# An antibody Fv against an archaeal phosphoribosylformylglycinamidine synthase

This site asks a binder to cover greasy and charged groups together. On the target, an archaeal phosphoribosylformylglycinamidine synthase or one domain of it, aromatic rings lie among basic and acidic side chains on helices and neighboring loops. Burying the rings can help, but any charge buried with them needs a partner. Every effect on binding described here is a computational judgment, drawn from how a predicted structure of the interface is rated, and neither structures nor outcomes are measured.

Target sequence: MKTFLKVIFNSEGTKPSEVVGRLRSLGFSLIKGEQDMVYDWPDSATADDAIWFADKIQATLQGFNVYFELETLD

Starting antibody: VH: EVKLLESGPGLVQPSQTLSLTCTVSGFSLTSYLVSWVRQPPGKGLEWIAAIAQDGYTDYNSALKSRLSINRDTSKSQVFLKMNSLQTEDTAIYFCTRTTPVGIFEYWGPGTMVTVSS VL: DIQMTQSPPSLSASLGDKVTITCQASQDIGSLLAWYQQKPGKAPRQLIRYASELLLGTPSRFSGSGSGRDFSFSISNVASEDIASYYCLQVYPFDTFGAGTKLEIK

Modelled complex:
Amino acid sequence: MKTFLKVIFNSEGTKPSEVVGRLRSLGFSLIKGEQDMVYDWPDSATADDAIWFADKIQATLQGFNVYFELETLD
Amino acid sequence: EVKLLESGPGLVQPSQTLSLTCTVSGFSLTSYLVSWVRQPPGKGLEWIAAIAQDGYTDYNSALKSRLSINRDTSKSQVFLKMNSLQTEDTAIYFCTRTTPVGIFEYWGPGTMVTVSS
Amino acid sequence: DIQMTQSPPSLSASLGDKVTITCQASQDIGSLLAWYQQKPGKAPRQLIRYASELLLGTPSRFSGSGSGRDFSFSISNVASEDIASYYCLQVYPFDTFGAGTKLEIK
């Protein structure tokens, strides 16, 4: 299971390098392509785990004036 | 079976550098964050540092100037160094594995570090 | 910075009592809170995740509740093996432990 993240930066918001650093502290890694970052879930995580991670990502990015999209795939 | 084991010097003198090793088994360091948490005698728990799956490092801001965390993924080891030790750095030092949501679900037994002249 | 205020710092209970420990976060953390038990000389053990979800192996006499800023942890029917220190941990955005609550059985 993998969680992909795309961040939409705002010129009025937090610097991209700081946003990316915060997300790497959660365990995201940068990737090439349509999505900006990926988290590789070890073993079979549940849908509840993915929802809790989404809540933590929202909390981590609060006040940064960015938008983000998540996609969790098997 | 997930296991973590700390090793360190036990007794060190003030101003010296602490070097701790966390040896892990049952999981890959490229799949989980590993954190260090310390506990002074009779006191609460304090998170001090972490290393993420991709090697990104994070530190408790109050301690950051004295800390360095690193790893050797091929040996399944995480290393913590702390410079300029003081007596208030006396604590049990634990390494832990965290989930993606920052929950400390697996702990080592801890290693006692005493900073004394 | 998020601060966690845990109370009380210590509790004395009789076997069979219900005890309650509280944690208050300095800002809204949703349900991103965990509860830990630490017996003397041992590493902490997680009992509850996501404020209220018991981990596998956590006895059903333990419970957690709350969201936002105010959280409670309760032990129903306190047993002698429950002698420990209990810690809340906020997991938003970086981990911070509460100061702990020492439970003693009288």

Residues are numbered sequentially along each chain, without an antibody numbering scheme. Each candidate is built on the current lead and compared with it, beginning with the starting antibody.

1. Heavy-chain P100L, in CDR-H3, is predicted to impair binding. The proline lies against target Tyr39, Trp41 and Phe53, whereas leucine keeps only Trp41. Both side chains are hydrophobic, so the difference probably comes from shape: the compact proline ring fits among the aromatics and also restrains the loop.

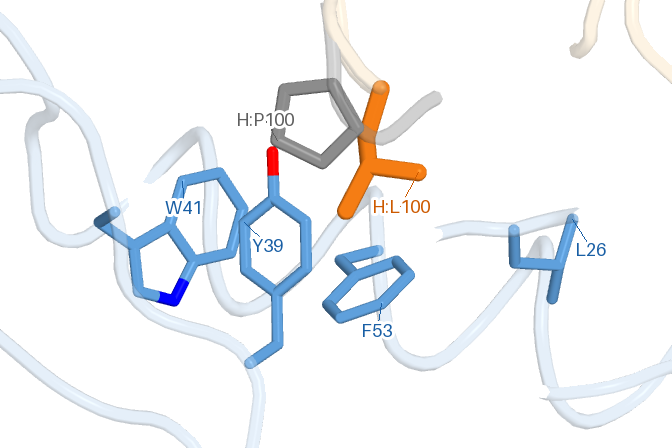
Heavy-chain P100L near target Tyr39, Trp41 and Phe53, with the old side chain gray, the new one orange and target residues blue. These views use one predicted model apiece and draw its polar contacts as dashes; some don't hold up in repeat predictions, and the text doesn't count them.

2. With light-chain L32H, in CDR-L1, predicted binding is essentially unchanged. Leucine rests on target Lys56, while histidine reaches Trp52 and Asp55 instead. The new contacts seem only to offset the lost one, and the current lead keeps its leucine.

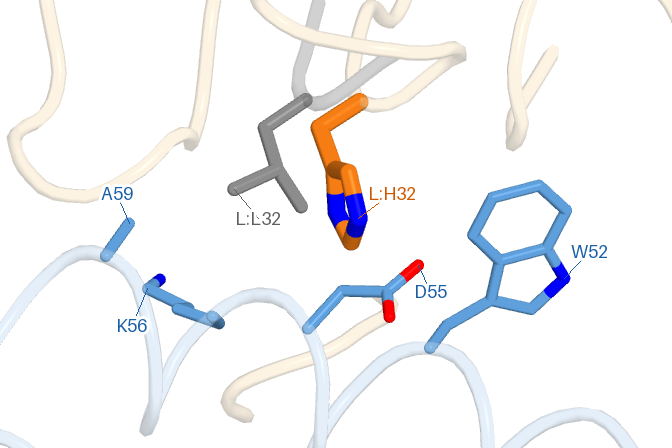
Light-chain L32H beside target Trp52, Asp55 and Lys56.

3. Light-chain S31T and L32F together make predicted binding stronger. Threonine stays on target Trp52, as serine does, while phenylalanine spans Trp52, Asp55 and Lys56. Heavy-chain Val101 gains target Trp41 but loses its backbone hydrogen bond to Lys56. A broad ring plausibly covers this helix face well, though neither replacement is tested alone. Both carry forward into the new lead.

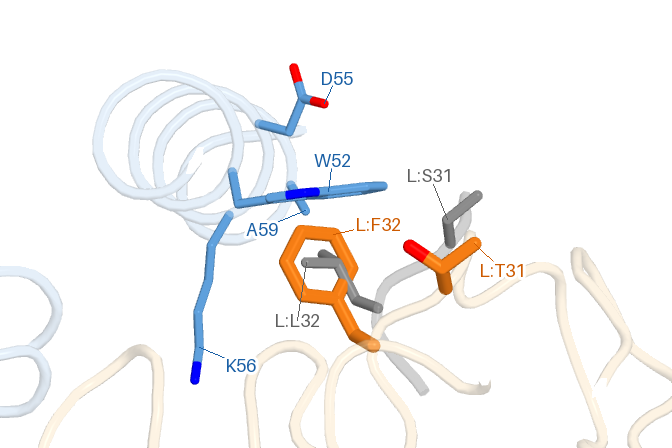
Light-chain S31T and L32F with target Trp52, Asp55 and Lys56.

4. Heavy-chain A52L, in CDR-H2, is predicted to be strongly deleterious. The alanine only grazes target Arg24, and with leucine the complex has no reliable modelled arrangement. There are no new contacts to interpret, but a lack of room for the larger side chain is a reasonable guess.

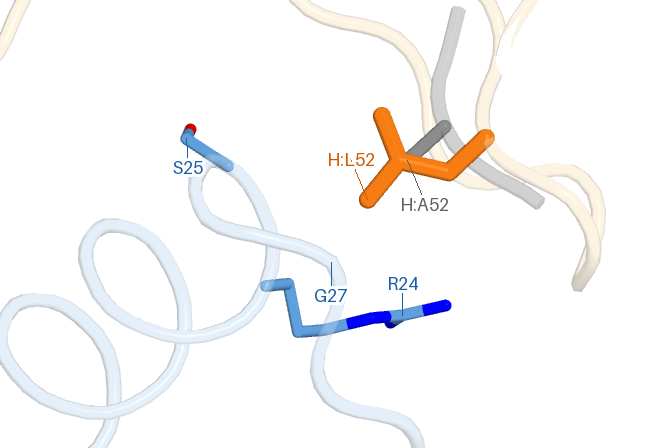
Heavy-chain A52L near target Arg24, Ser25 and Gly27.

5. For light-chain Y92D, in CDR-L3, predicted binding is weaker. Tyrosine covers target Ala59 and hydrogen-bonds to Gln62. Aspartate instead touches Lys56 and hydrogen-bonds to Thr60, and heavy-chain Gln53 loses its bond to the target Gly27 backbone. The new polar contact apparently cannot repay these losses, including the nonpolar cover over Ala59.

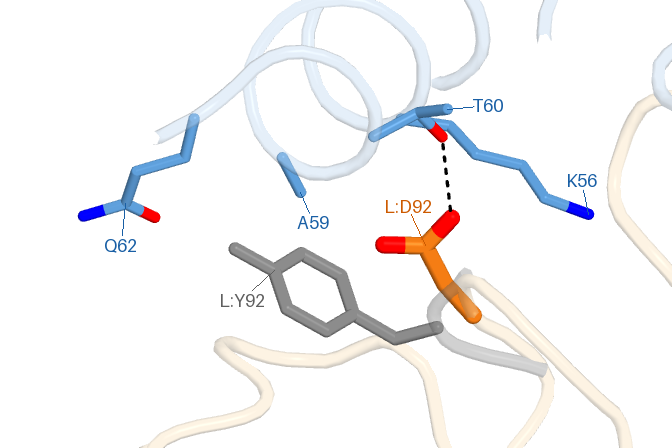
Light-chain Y92D among target Lys56, Ala59, Thr60 and Gln62.

6. Heavy-chain Y56D, in CDR-H2, is computed to be highly unfavorable. The tyrosine lies across Gly21, Arg24 and Ser25 on a target helix, and the aspartate version cannot be placed on the target with confidence. An acid near arginine looks attractive, but this short side chain probably cannot stand in for the ring's broad surface.

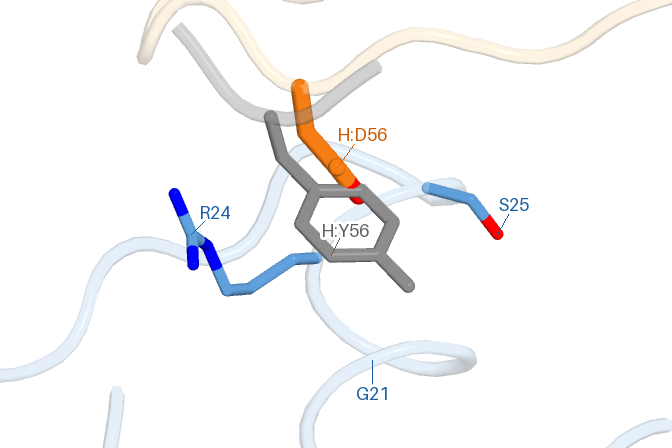
Heavy-chain Y56D by target Gly21, Arg24 and Ser25.

7. With heavy-chain T99F, in CDR-H3, predicted binding is reduced. Threonine just brushes target Tyr39, whereas phenylalanine settles against Trp41 and Pro42. Light-chain Val91 also gains target Trp52, but heavy-chain Gln53 loses its hydrogen bond to the Gly27 backbone. The added bulk may shift the antibody at the expense of a contact elsewhere.

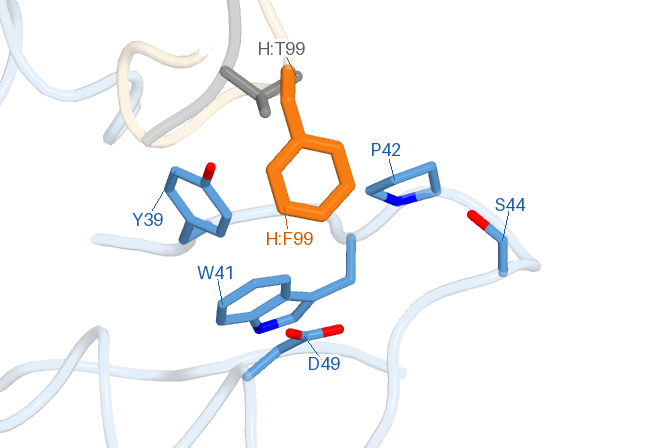
Heavy-chain T99F near target Tyr39, Trp41 and Pro42.

8. Heavy-chain A52D is predicted to impair binding severely. Alanine's faint contact with target Arg24 offers a possible charge partner, yet aspartate yields no trustworthy model of the complex. Since a nonpolar and an acidic replacement fare alike, the simplest inference is that this position needs to stay small.

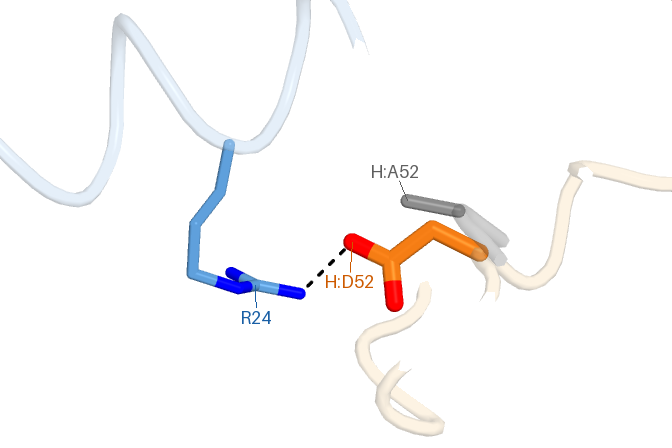
Heavy-chain A52D next to target Arg24.

9. Heavy-chain L33G, in CDR-H1, weakens predicted binding. Leucine skims target Ser25, Leu26 and Gly27, while glycine makes no lasting contact. Light-chain Thr31 gains a hydrogen bond to target Trp52 and light-chain Val91 gains packing there, without making up the difference. The leucine may fill space or support neighboring loops more than its light contacts suggest.

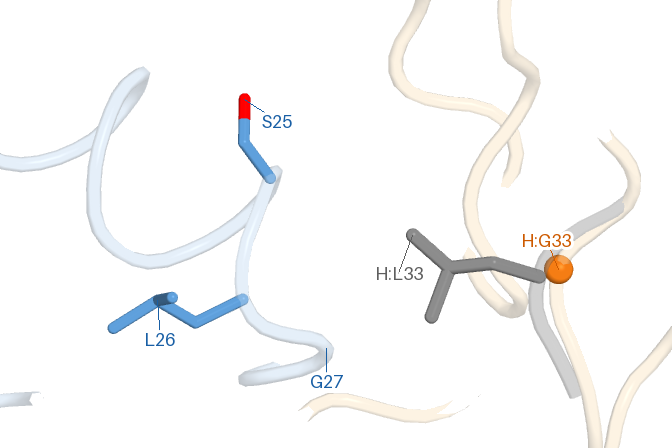
Heavy-chain L33G opposite target Ser25, Leu26 and Gly27.

10. Heavy-chain Q53N, in CDR-H2, is predicted to be beneficial. Both amides sit against target Gly27 and hydrogen-bond to its backbone, and the only added contact is between light-chain Val91 and target Trp52. The shorter side chain may hold the same bond with less flexibility to give up, although the contacts do not establish this. The candidate becomes the current lead.

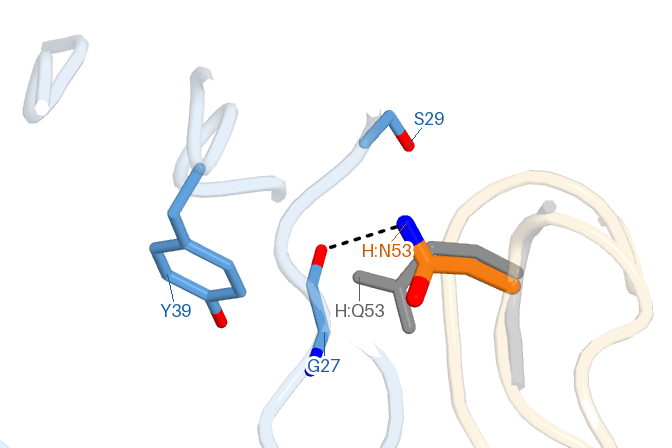
Heavy-chain Q53N near target Gly27 and Ser29.

11. With heavy-chain Y56E, predicted binding is much weaker. Tyrosine in this lead covers target Gly21 and Arg24. Glutamate leaves Gly21, touches Arg24 and Ser25, and forms a salt bridge with Arg24, while heavy-chain Pro100 gains a backbone hydrogen bond to target Lys56. Taken with the aspartate result, this suggests that a flat ring on the helix is worth more than an extra charge pair, perhaps because heavy-chain Asp54 already pairs with that arginine.

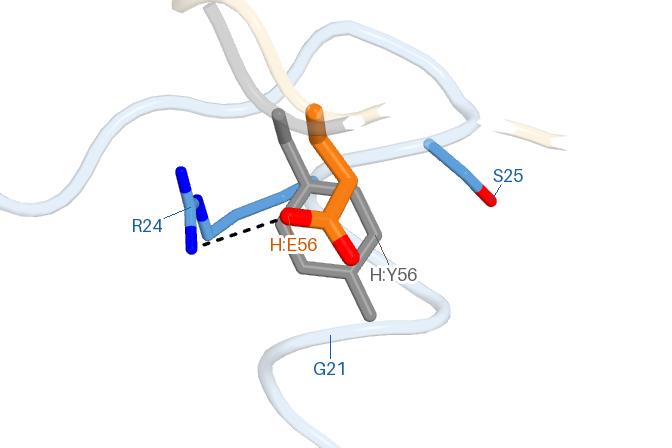
Heavy-chain Y56E by target Gly21, Arg24 and Ser25.

12. The heavy-chain pair L33Y and T99S is computed to be very unfavorable. Tyrosine grazes only target Ser25, giving up leucine's light touch on Leu26 and Gly27, and serine remains as marginal to Tyr39 as threonine. Heavy-chain Asn53 abandons target Gly27 for a hydrogen bond to Ser29, and light-chain Val91 leaves Trp52. Displacement from Gly27 may contribute, but the blame cannot be divided between the replacements.

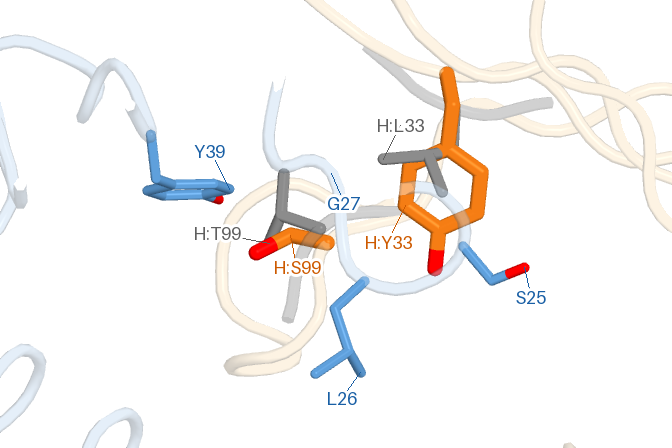
Heavy-chain L33Y and T99S with target Ser25, Leu26, Gly27 and Tyr39.

13. Heavy-chain G102R, in CDR-H3, is predicted to improve binding. Glycine has no consistent target contact, and arginine only just reaches target Ser44. Heavy-chain Pro100 gains a backbone hydrogen bond to target Lys56. Replacing glycine may steady the loop, and a positive charge may suit nearby target Asp43, although no salt bridge appears. The arginine is carried forward.

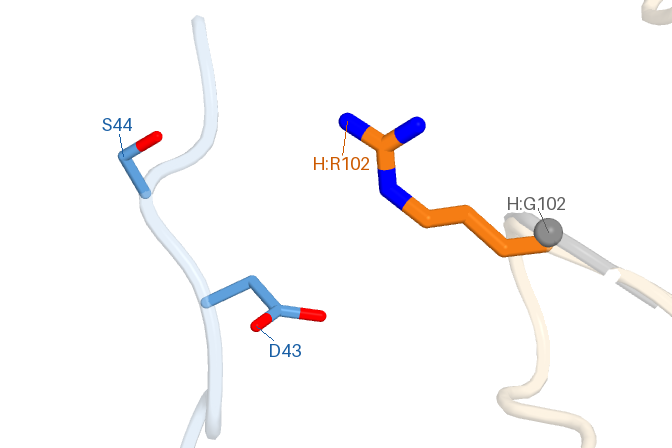
Heavy-chain G102R near target Asp43 and Ser44.

14. Light-chain V91S, in CDR-L3, is predicted to be neutral. Valine touches target Trp52, whereas serine merely brushes Lys56. That packing seems dispensable, perhaps because several other antibody residues cover the tryptophan. The current lead retains valine.

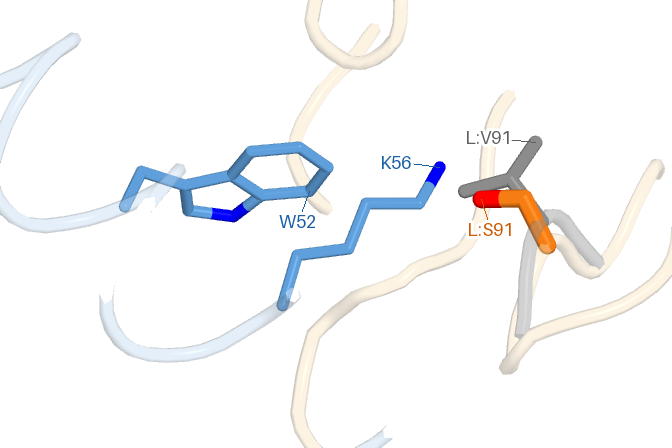
Light-chain V91S beside target Trp52 and Lys56.

15. With heavy-chain Y32L and D54E, in CDR-H1 and CDR-H2, predicted binding is greatly reduced. Leucine keeps target Pro42 but loses tyrosine's packing and hydrogen bond with Asp43. Glutamate preserves the Arg24 salt bridge and adds packing and a hydrogen bond at Ser29. Heavy-chain Ala52, Thr99 and Pro100 gain target Ser25, Pro42 and Leu26 respectively, while heavy-chain Asp58 loses its packing on Ser25. Losing Asp43 could be costly, but so could lengthening the acid, and this candidate cannot separate them.

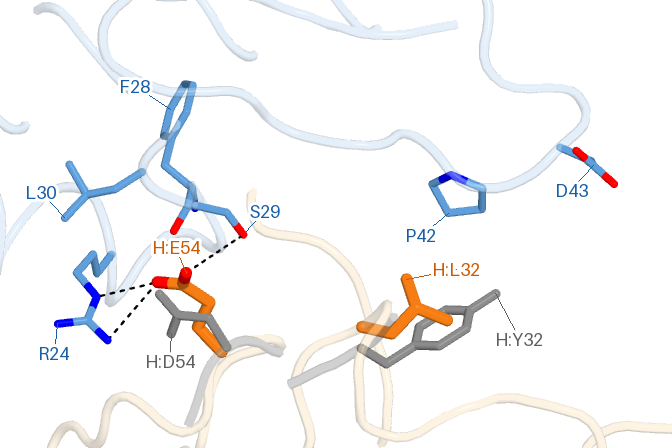
Heavy-chain Y32L and D54E with target Arg24, Ser29, Pro42 and Asp43.

16. Light-chain P93G, in CDR-L3, leaves predicted binding about the same. Proline is only in glancing contact with target Arg22 and Thr60, and glycine retains just the Arg22 touch. Heavy-chain Asp58 loses its packing on target Ser25, and heavy-chain Pro100 its bond to Lys56, so neither contact looks decisive alone. Proline stays in the current lead.

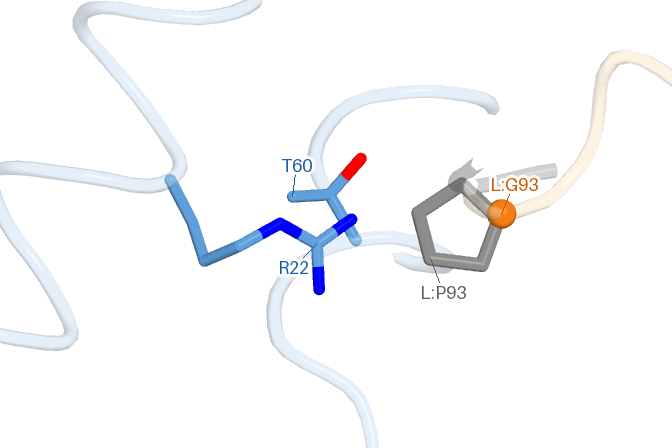
Light-chain P93G near target Arg22 and Thr60.

17. Light-chain Y92I is computed to be favorable. Isoleucine sits on target Ala59, as tyrosine does in this lead. Heavy-chain Pro100 and light-chain Pro93 both gain target Leu26, while heavy-chain Asp58 loses its packing on Ser25. A more compact hydrophobic group may let the loops settle closer while still covering Ala59, which aspartate does not do. This candidate takes over as the current lead.

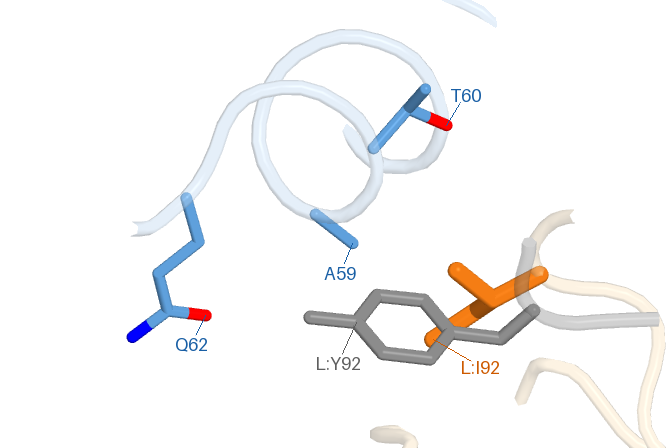
Light-chain Y92I beside target Ala59, Thr60 and Gln62.

18. Heavy-chain N53Y makes predicted binding far weaker. Tyrosine keeps asparagine's packing and backbone hydrogen bond at target Gly27, and adds packing on Tyr39 and bonds to the Val38 and Asp40 backbones. Heavy-chain Asp54 also gains a hydrogen bond to target Ser29. The contacts do not explain the loss, though strain from fitting a large ring is possible.

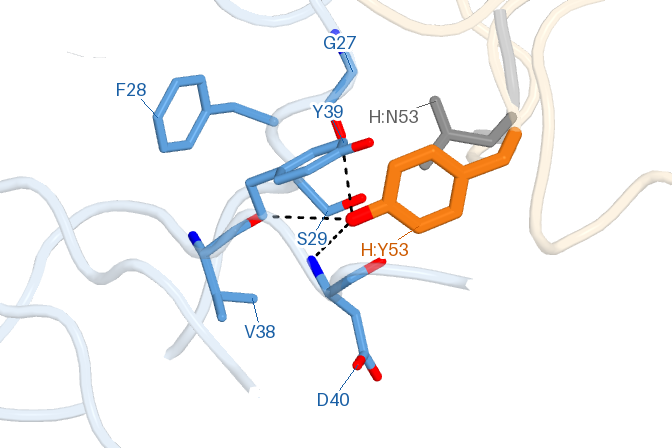
Heavy-chain N53Y among target Gly27, Ser29, Val38, Tyr39 and Asp40.

The best design overall is candidate 17, carrying heavy-chain Q53N and G102R and light-chain S31T, L32F and Y92I. Its predicted binding is much stronger than that of the starting antibody, and its interface is modelled with confidence.

Final antibody: VH: EVKLLESGPGLVQPSQTLSLTCTVSGFSLTSYLVSWVRQPPGKGLEWIAAIANDGYTDYNSALKSRLSINRDTSKSQVFLKMNSLQTEDTAIYFCTRTTPVRIFEYWGPGTMVTVSS VL: DIQMTQSPPSLSASLGDKVTITCQASQDIGTFLAWYQQKPGKAPRQLIRYASELLLGTPSRFSGSGSGRDFSFSISNVASEDIASYYCLQVIPFDTFGAGTKLEIK

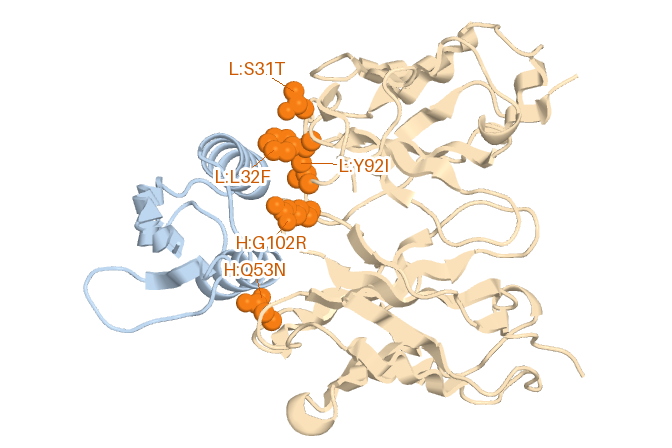
The whole final complex, with the target pale blue, the antibody pale orange and side chains that differ from the start as orange spheres.

The predictions favor closely fitted nonpolar cover over the target's Leu26, Tyr39, Trp41, Trp52 and Phe53. Heavy-chain Pro100 and Val101 supply much of it, with proline preferred over leucine at 100. Light-chain Thr31 and Phe32, favored as a pair, join light-chain Tyr50 around target Trp52, and a compact hydrophobic residue at light-chain 92 suits Ala59.

Along the target stretch from Gly21 to Gly27, the predictions favor a tyrosine ring at heavy-chain 56, a short amide at heavy-chain 53, alanine at heavy-chain 52 and leucine at heavy-chain 33. Arginine is preferred over glycine at heavy-chain 102. The modelled interface also keeps salt bridges from heavy-chain Asp54 to target Arg24 and from light-chain Arg49 to target Asp49, plus a hydrogen bond from heavy-chain Tyr32 to target Asp43, though none is tested in isolation. Light-chain 91 and 93 tolerate smaller residues.

The predictions argue against acids at heavy-chain 56 or light-chain 92, enlarging heavy-chain 52, and aromatic bulk at heavy-chain 53 or 99. On this target, they reward side chains that fit the available space more consistently than those that simply add contacts.